# A helical minibinder against ATP synthase subunit delta

The binder covers a mostly helical surface of ATP synthase subunit delta from Floccifex. Aromatic and aliphatic side chains form a hydrophobic patch there, bordered by acidic residues and a short loop carrying a histidine and a lysine. The 69-residue binder lays two helices across this surface.

Target sequence: MVVSFKPYSLALYELAKDKDQVPYYMEQLKKLSDIWKENEDFLKALRHPKITRREKKEWISQLFESELDPLLYRYLLVMVEHDQIGYIPEIYEAFIEVYKEDQNIESVLIESACPLSEDQIRQIKTVIEKKLKKNIEVRTNVVPELIAGVRVRTKDFVLDNSMLSRISNLKEKLENAY

Starting binder: MPRRRRRRRRKLRELRAAQREARRRAREVLELLDSGDDSEEAREAVREALEELVEAMKEVLRLLRELSR

The predicted pose of the binder on its target:
């Protein structure tokens, strides 16, 4: 079954934003997501239909009431009530998407034939940020099949060596100009 | 910083062991819940198995907290 988690993530995001603590709650939610992902059998037990919501809340209380921020603890209890307790990783991913939309951030993958230096990555990032008029989160991947090229993938399109060269003087930087 | 790396590696081994124990306890709970036995003895066995699972998960959480410092 496909379930939209954006409403649950938006609710938490708005509360975090009202407290001016979005980075803090993002990190805490990430830690919960990692715990959920690494303990799948625990989650299967926690979601089991034969365990009542009251019992699930008691286990959540024993595990998290003293260890977790009070807002996140209450949030987990609401998730139990809505039968969404098993979807914390999906809720985290949706939270990140809400965050990126609110902060005007776009994820960009830089593919290159050889590993790029930190300076080369920064230069490409700056050019792409100016082109897209957005903040850019960069990931890199080495793809030897490109031979001597660089390729930048965004959500909407792909930029290759020729397009990057026309945008700026990136050709010289990418080829280790002397 | 060799002593700090050795302490971290030991804690990682402890974490992996605690995760295996928590997984074992979770599987015991699932087996009891999936058995179809609704007797009072089965319900008590589920309750006891869940308590053991919670204690195993507390140890996992403790180790994760220590590794994040």
């Amino acid at each position: 079954m496909v379930v939209s988690f954006k409403p649950y993530s938006l609710a938490l995001y708005e509360l975090a934003k009202d407290k001016d603590q979005v980075p803090y709650y993002m990190e805490q939610l990430k830690k919960l997501s990692d715990i959920w992902k690494e303990n799948e059998d625990f989650l299967k037990a926690l979601r089991h239909p034969k365990i009542t919501r009251r019992e699930k809340k008691e286990w959540i209380s024993q595990l998290f009431e003293s260890e977790l921020d009070p807002l996140l603890y209450r949030y987990l209890l609401v998730m139990v009530e809505h039968d969404q307790i098993g979807y914390i990783p999906e809720i985290y991913e949706a939270f990140i998407e809400v965050y990126k939309e609110d902060q005007n951030i776009e994820s960009v993958l830089i593919e290159s034939a050889c590993p790029l230096s930190e300076d080369q990555i920064r230069q490409i990032k700056t050019v792409i940020e100016k082109k897209l008029k957005k903040n850019i989160e960069v990931r890199t991947n080495v793809v030897p099949e490109l031979i001597a090229g660089v390729r930048v993938r965004t959500k909407d399109f792909v930029l290759d060596n020729s397009m990057l060269s026309r945008i700026s003087n990136l050709k010289e930087k990418l080829e280790n100009a002397y | 910083m060799p002593r700090r790396r050795r302490r971290r590696r030991r804690k990682l081994r402890e974490l992996r062991a605690a995760q295996r124990e928590a997984r074992r306890r979770a599987r015991e709970v699932l087996e009891l819940l999936d058995s179809g036995d609704d007797s009072e003895e089965a319900r008590e066995a589920v309750r006891e198995a869940l308590e053991e699972l919670v204690e195993a998960m507390k140890e996992v959480l403790r180790l994760l907290r220590e590794l994040s410092r």

All structures and binding effects described here come from computation, and none has been measured at the bench. Each mutant is built on the best design so far, called the reference, and compared with it.

## Helix 2 and the hydrophobic patch

The first mutant combines Arg27Leu in helix 1 with Leu64His in helix 2. In the starting binder, Arg27 forms a salt bridge with the target's Asp41, and Leu64 rests against the target's Ile35. The modelled interaction gets stronger, and this mutant becomes the reference. Leu27 lies against Asp41, while His64 keeps the Ile35 contact and adds a hydrogen bond to the target's Glu38. Histidine plausibly suits a spot where nonpolar surface meets a carboxylate, although the credit cannot be divided between the edits.

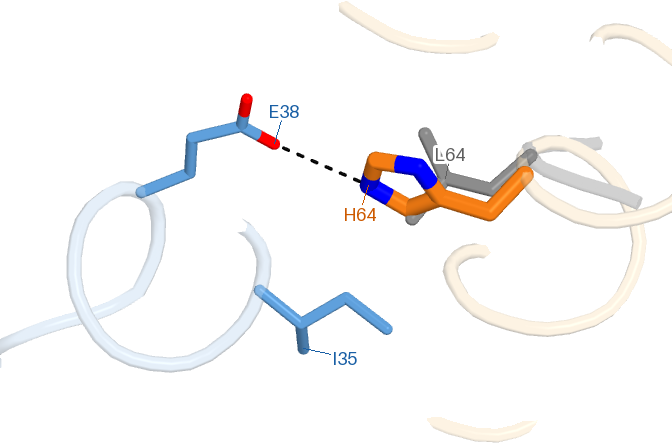
Leu64His beside the target's Ile35 and Glu38, with the old side chain in gray, the new one in orange and target residues in blue. Dashes in these pictures mark polar contacts in a single prediction; only those that persist from model to model count as bonds in the text.

Leu53Trp replaces a helix 2 leucine that sits against the target's Phe42. By the model, this mutant is far less likely to bind. It has no reliable docked arrangement, so there are no new contacts to read. The indole is probably too bulky for the space the leucine occupies.

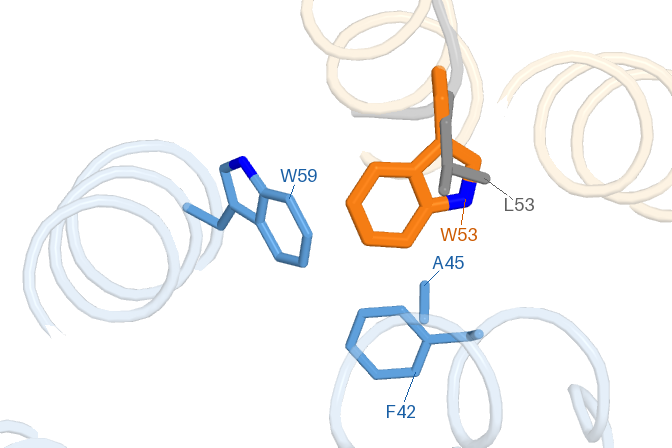
Leu53Trp with the target's Phe42, Ala45 and Trp59.

Next come Arg6Glu, Arg23Lys and Val54Ile together. Arg6 has no lasting contact with the target, Arg23 leans on its Asp41, and Val54 meets its Trp59, Gln62 and Leu63. The model makes binding more likely, and all three edits pass into the reference. Glu6 is also clear of the target, and Lys23 and Ile54 keep their predecessors' partners. Isoleucine may fill the hydrophobic patch more fully, and Glu6 may ease repulsion in an arginine-rich stretch of the binder, but neither effect is isolated.

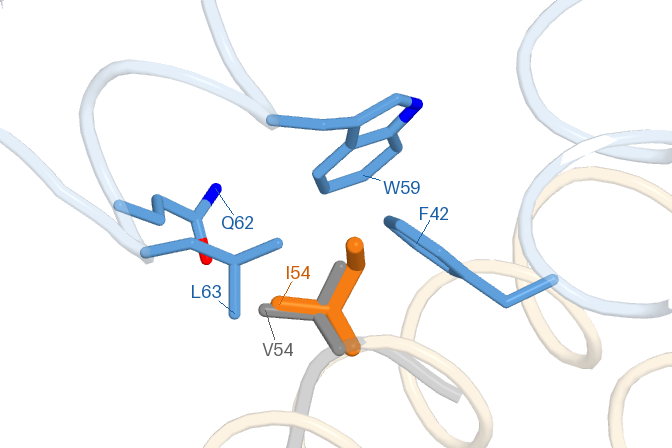
Val54Ile among the target's Phe42, Trp59, Gln62 and Leu63.

## The polar edge around Glu38 and Asp41

Gln19Lys and Asp34Tyr alter two hydrogen-bonding residues of helix 1: in the reference, Gln19 bonds to the target's Glu38 and Asp34 to its His48. The modelled interaction weakens. Lys19 makes a salt bridge with Glu38, but Tyr34 merely lies against His48, and the binder's His64 loses touch with Ile35. The lost hydrogen bond to His48 may matter, though either edit could be responsible.

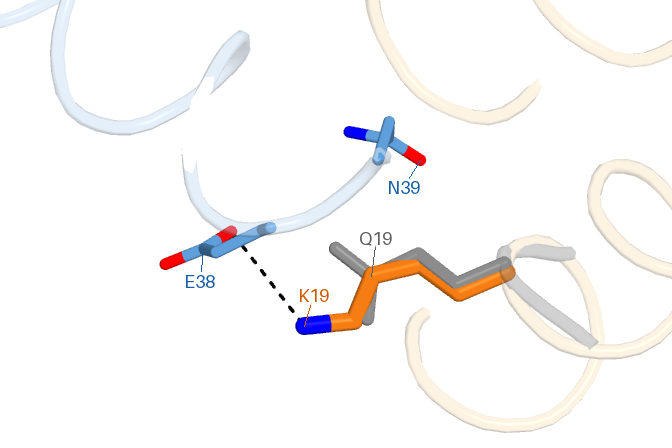
Gln19Lys near the target's Glu38 and Asn39.

Gln19Arg, on its own, changes the same partner of the target's Glu38. Predicted binding is essentially unchanged, and the reference keeps its glutamine. Arg19 turns the hydrogen bond into a salt bridge. At an edge like this, the cost of stripping water from the charges may cancel what their pairing gains.

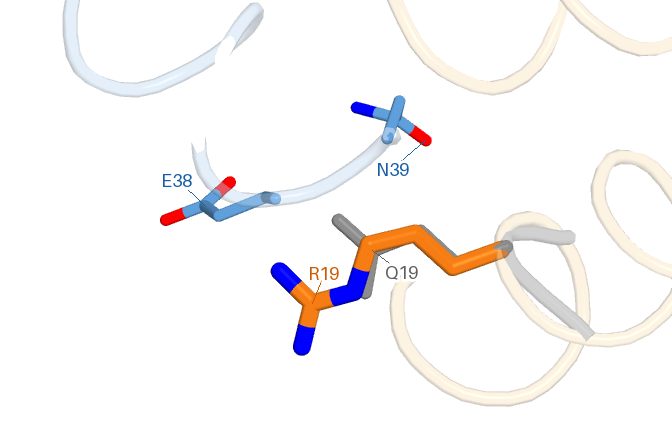
Gln19Arg near the target's Glu38 and Asn39.

Lys23Gly and Ala26Gly remove two helix 1 side chains that both rest on the target's Asp41. The modelled interaction becomes much weaker. The glycines hardly reach Asp41, and over on helix 2, Leu53 loses its contact with the target's Phe42. Glycine offers little packing surface and destabilizes helices, so the pair probably loosens the seating of the whole binder.

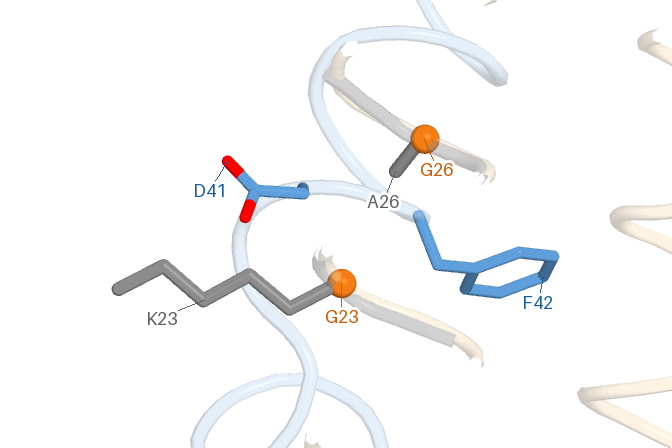
Ala26Gly and Lys23Gly opposite the target's Asp41 and Phe42.

Another mutant carries Asp34His, His64Val and Arg65Lys. The old Asp34 hydrogen-bonds to the target's His48, His64 engages its Ile35 and Glu38, and Arg65 pairs with its Glu67. This combination is less likely to bind, by the model. Lys65 preserves the salt bridge, but neither His34 nor Val64 holds a steady contact, and the binder's Gln19 loses its bond to Glu38. The missing polar contacts are a reasonable explanation, though no single edit can be blamed.

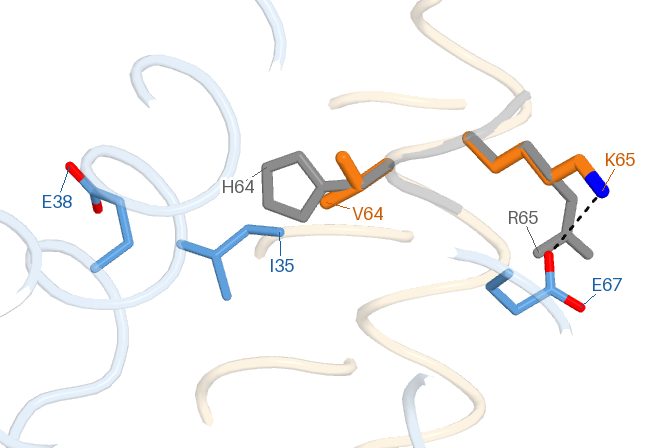
His64Val and Arg65Lys with the target's Ile35, Glu38 and Glu67.

## The His48 loop and the neighborhood of Trp59

Leu33Glu is paired with Ile54Leu. The binder's Leu33 nestles against His48 and Ile51 in the target's loop and makes a backbone hydrogen bond to the target's Lys50, while Ile54 covers Trp59, Gln62 and Leu63. The predicted chance of binding falls sharply. Glu33 keeps the backbone bond and touches the target's His48 and Lys50, but gives up Ile51. Leu54 no longer reaches Trp59, and the bond from Gln19 to Glu38 disappears. Each edit sacrifices a hydrophobic contact, which likely costs more than placing an acid near a lysine can repay.

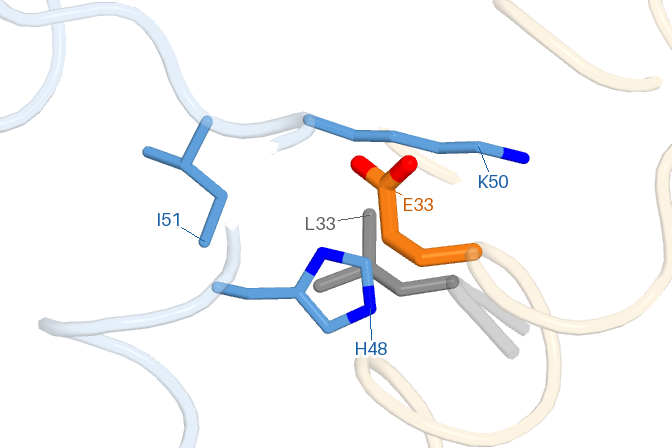
Leu33Glu at the target's His48, Lys50 and Ile51.

Leu53Phe puts a smaller aromatic than tryptophan in place of the leucine that touches the target's Phe42. The model finds this mutant much less likely to bind, and again cannot place it on the target with confidence. In this reference, even a single ring seems to fit poorly where a branched aliphatic side chain sits comfortably.

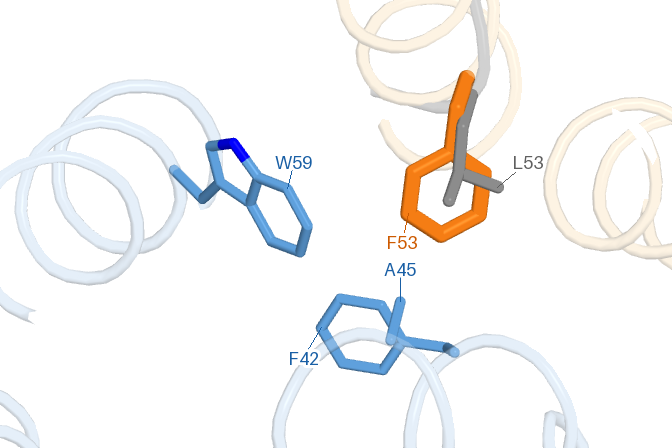
Leu53Phe with the target's Phe42, Ala45 and Trp59.

Leu50Lys changes a helix 2 residue whose only partner in the reference is the target's Trp59. The modelled interaction gets much stronger, and the mutant takes over as the reference. The binder's new Lys50 lies along the target's Ile51, Glu55 and Trp59 and forms a salt bridge with Glu55. On helix 1, Leu30 also gains contact with the target's His48. Lysine seems to do two jobs here: its methylene groups cover hydrophobic surface, and its amino group reaches an acid with which leucine cannot pair.

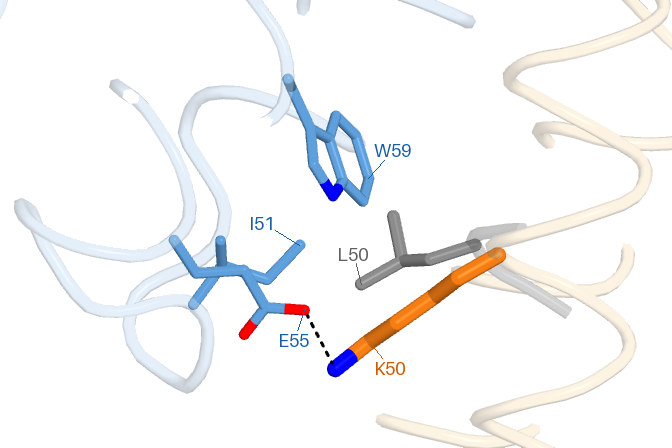
Leu50Lys with the target's Ile51, Glu55 and Trp59.

## Across both helices, from Glu38 to Glu67

Gln19Arg returns on this new background, together with Glu40Pro. Gln19 hydrogen-bonds to the target's Glu38, and Glu40, early in helix 2, has no steady partner on the target. By the model, binding is about as likely as before, so neither edit is kept. Arg19 again forms its salt bridge, Pro40 stays out of the interface, and Leu30 slips off His48. Proline is often tolerated near the start of a helix, which may be why it passes here.

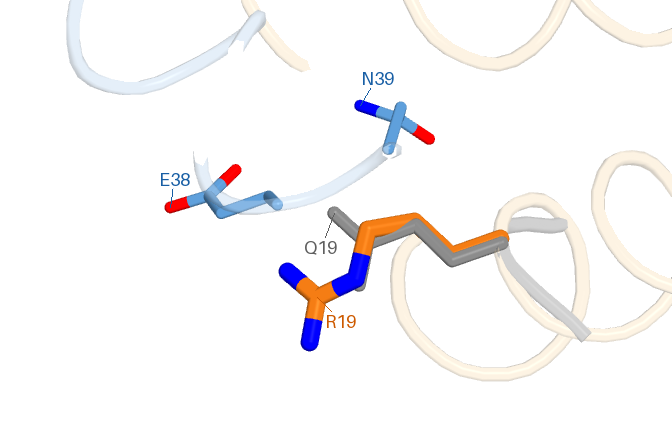
Gln19Arg beside the target's Glu38 and Asn39.

Leu27Gln, Glu40Pro and Leu53Phe are then combined. Leu27 lies on the target's Asp41, Glu40 remains outside the interface, and Leu53 now touches both Phe42 and Trp59. The modelled interaction is weaker. Gln27 only grazes Asp41 and Pro40 has no partner, while Phe53 this time docks against both aromatics. Given its earlier result, the phenylalanine is the main suspect, though its contacts do not show what is unfavorable.

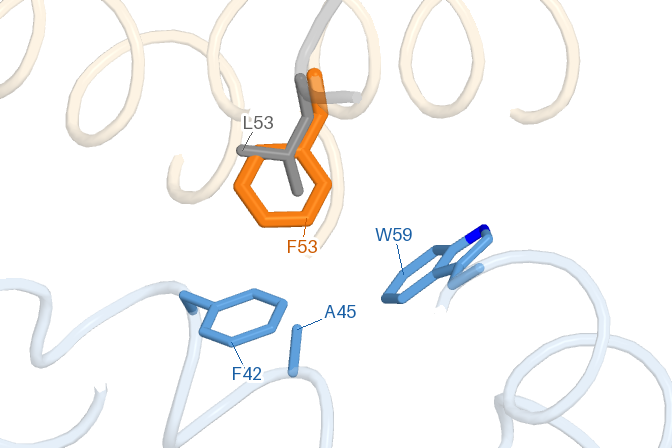
Leu53Phe beside the target's Phe42, Ala45 and Trp59.

Leu30Lys, Lys50Ala and Leu61Glu span both helices. The binder's Leu30 covers the target's Lys44, Ala45 and His48; its Lys50 engages Ile51, Glu55 and Trp59; and its Leu61 sits among Ile35, Leu63 and Phe64. The model rates this mutant less likely to bind. Lys30 just brushes His48, Ala50 retains only Trp59, and Leu27 comes away from Asp41. Glu61 keeps only Ile35 and brings its negative charge close to the target's Glu67. Lost packing, the lost salt bridge and charge repulsion could each contribute.

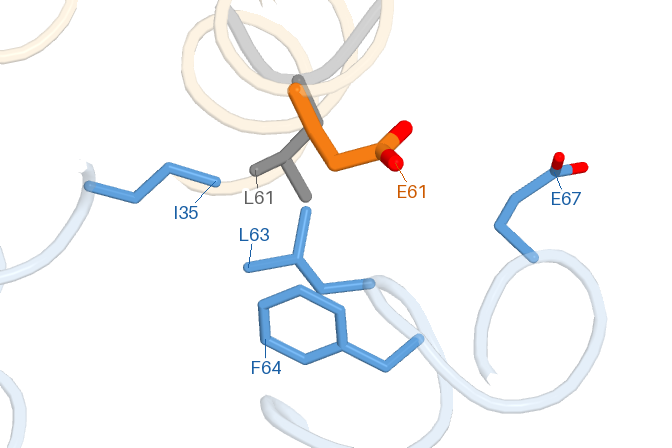
Leu61Glu with the target's Ile35, Leu63, Phe64 and Glu67.

Ala26Gly is combined with Leu53Phe, changing the alanine against the target's Asp41 and the leucine against its Phe42 and Trp59. Predicted binding weakens. Gly26 scarcely meets Asp41, while Phe53 keeps both aromatic partners. Elsewhere on the binder, Lys23 trades packing on Asp41 for a salt bridge with it, Gln19 lets go of Glu38, and His64 leaves Ile35. Such scattered changes suggest that the binder shifts on the target, in response to either edit or both.

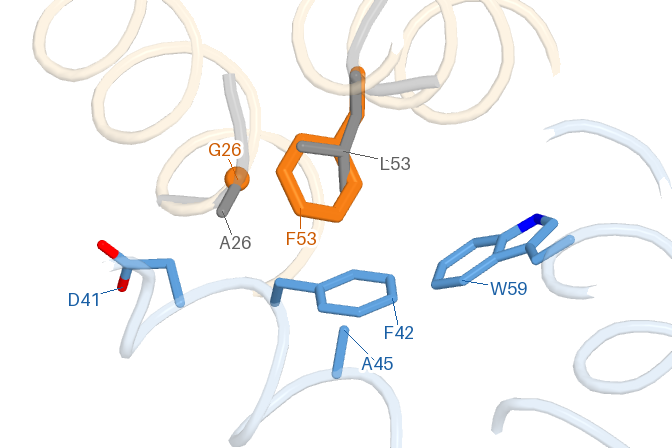
Leu53Phe and Ala26Gly with the target's Asp41, Phe42, Ala45 and Trp59.

Leu27Gln alone replaces the leucine lying on the target's Asp41. The modelled interaction holds about level, and the reference stands. Gln27 hydrogen-bonds to Asp41, while Leu30 loses its contact with His48. Position 27 appears tolerant, which adds to the suspicion that Phe53 caused the decline when the two edits appeared together.

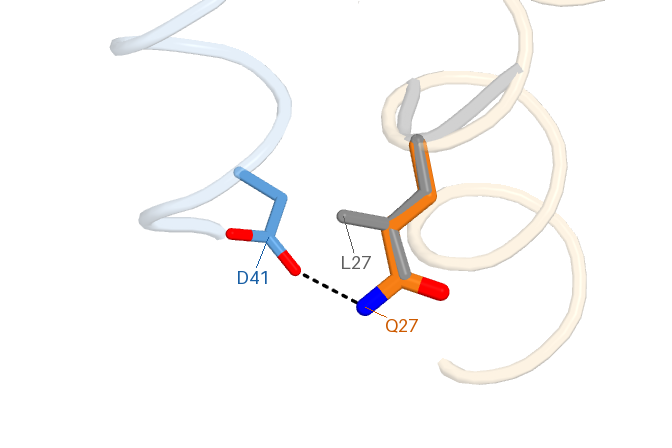
Leu27Gln opposite the target's Asp41.

Leu27Gln is also tried with Leu30His, so that the leucine on the target's Asp41 and the leucine over its Lys44, Ala45 and His48 both turn polar. The predicted likelihood of binding hardly moves, and the edits are not adopted. Gln27 makes only a glancing contact with Asp41, and His30 touches His48 alone. The thinner contacts do not explain the level result, but they suggest that this stretch of helix 1 has some slack.

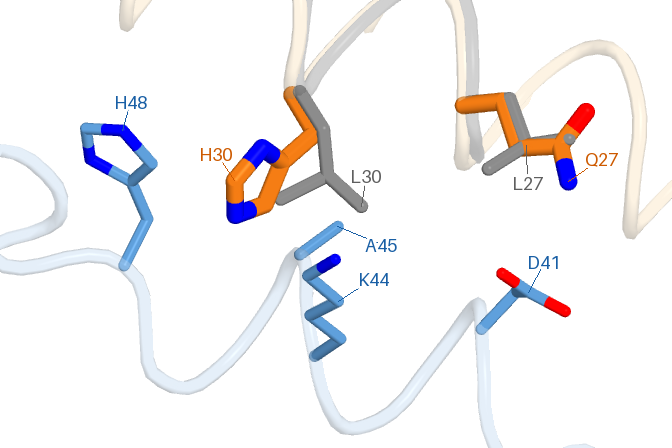
Leu30His and Leu27Gln with the target's Asp41, Lys44, Ala45 and His48.

## What this target wants from a binder

The best design overall is the Leu50Lys mutant, which also carries Arg6Glu, Arg23Lys, Arg27Leu, Val54Ile and Leu64His. By the model, it is far more likely to bind than the starting design, and its interface is predicted with confidence.

Final binder: MPRRRERRRRKLRELRAAQREAKRRALEVLELLDSGDDSEEAREAVREAKEELIEAMKEVLRLHRELSR

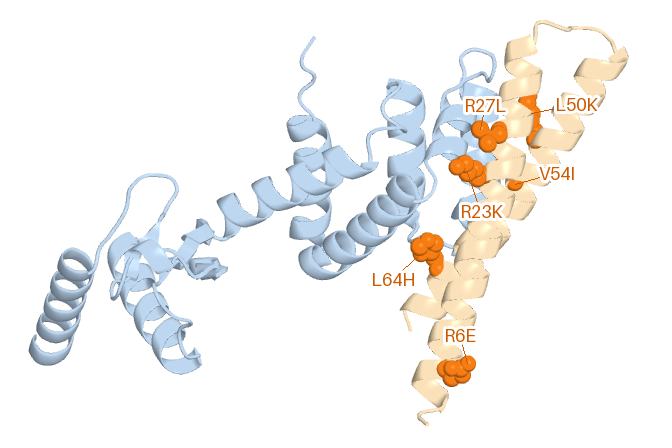
The final complex, with the target in pale blue, the binder in pale orange and side chains that differ from the start as orange spheres.

The predictions favor a core of medium-sized nonpolar side chains on helix 2. The binder's Leu53, Ile54, Met57 and Leu61 cover the target's Ile35, Phe42, Trp59, Leu63 and Phe64, although Met57 is never varied. The clearest single gain is lysine at binder position 50, which lies across the target's Trp59 and pairs with Glu55. At the far end of that helix, the favored design has histidine at 64 for Ile35 and Glu38, and a positive charge at 65 for Glu67.

On helix 1, the predictions favor keeping Leu33 and Asp34 against the target's His48 loop, and Lys23 and Ala26 against its Asp41, though this evidence comes from combined edits. Binder positions 19, 27 and 30 accept some polar alternatives, and a salt bridge from 19 to Glu38 brings no predicted gain.

The firmest thing to avoid is an aromatic ring at binder position 53. Mutants with glycine at 23 or 26, or glutamate at the hydrophobic positions 33 or 61, also fare worse in the model, always in company with other edits. The predictions favor charge where it meets an opposite charge while the nonpolar packing stays intact.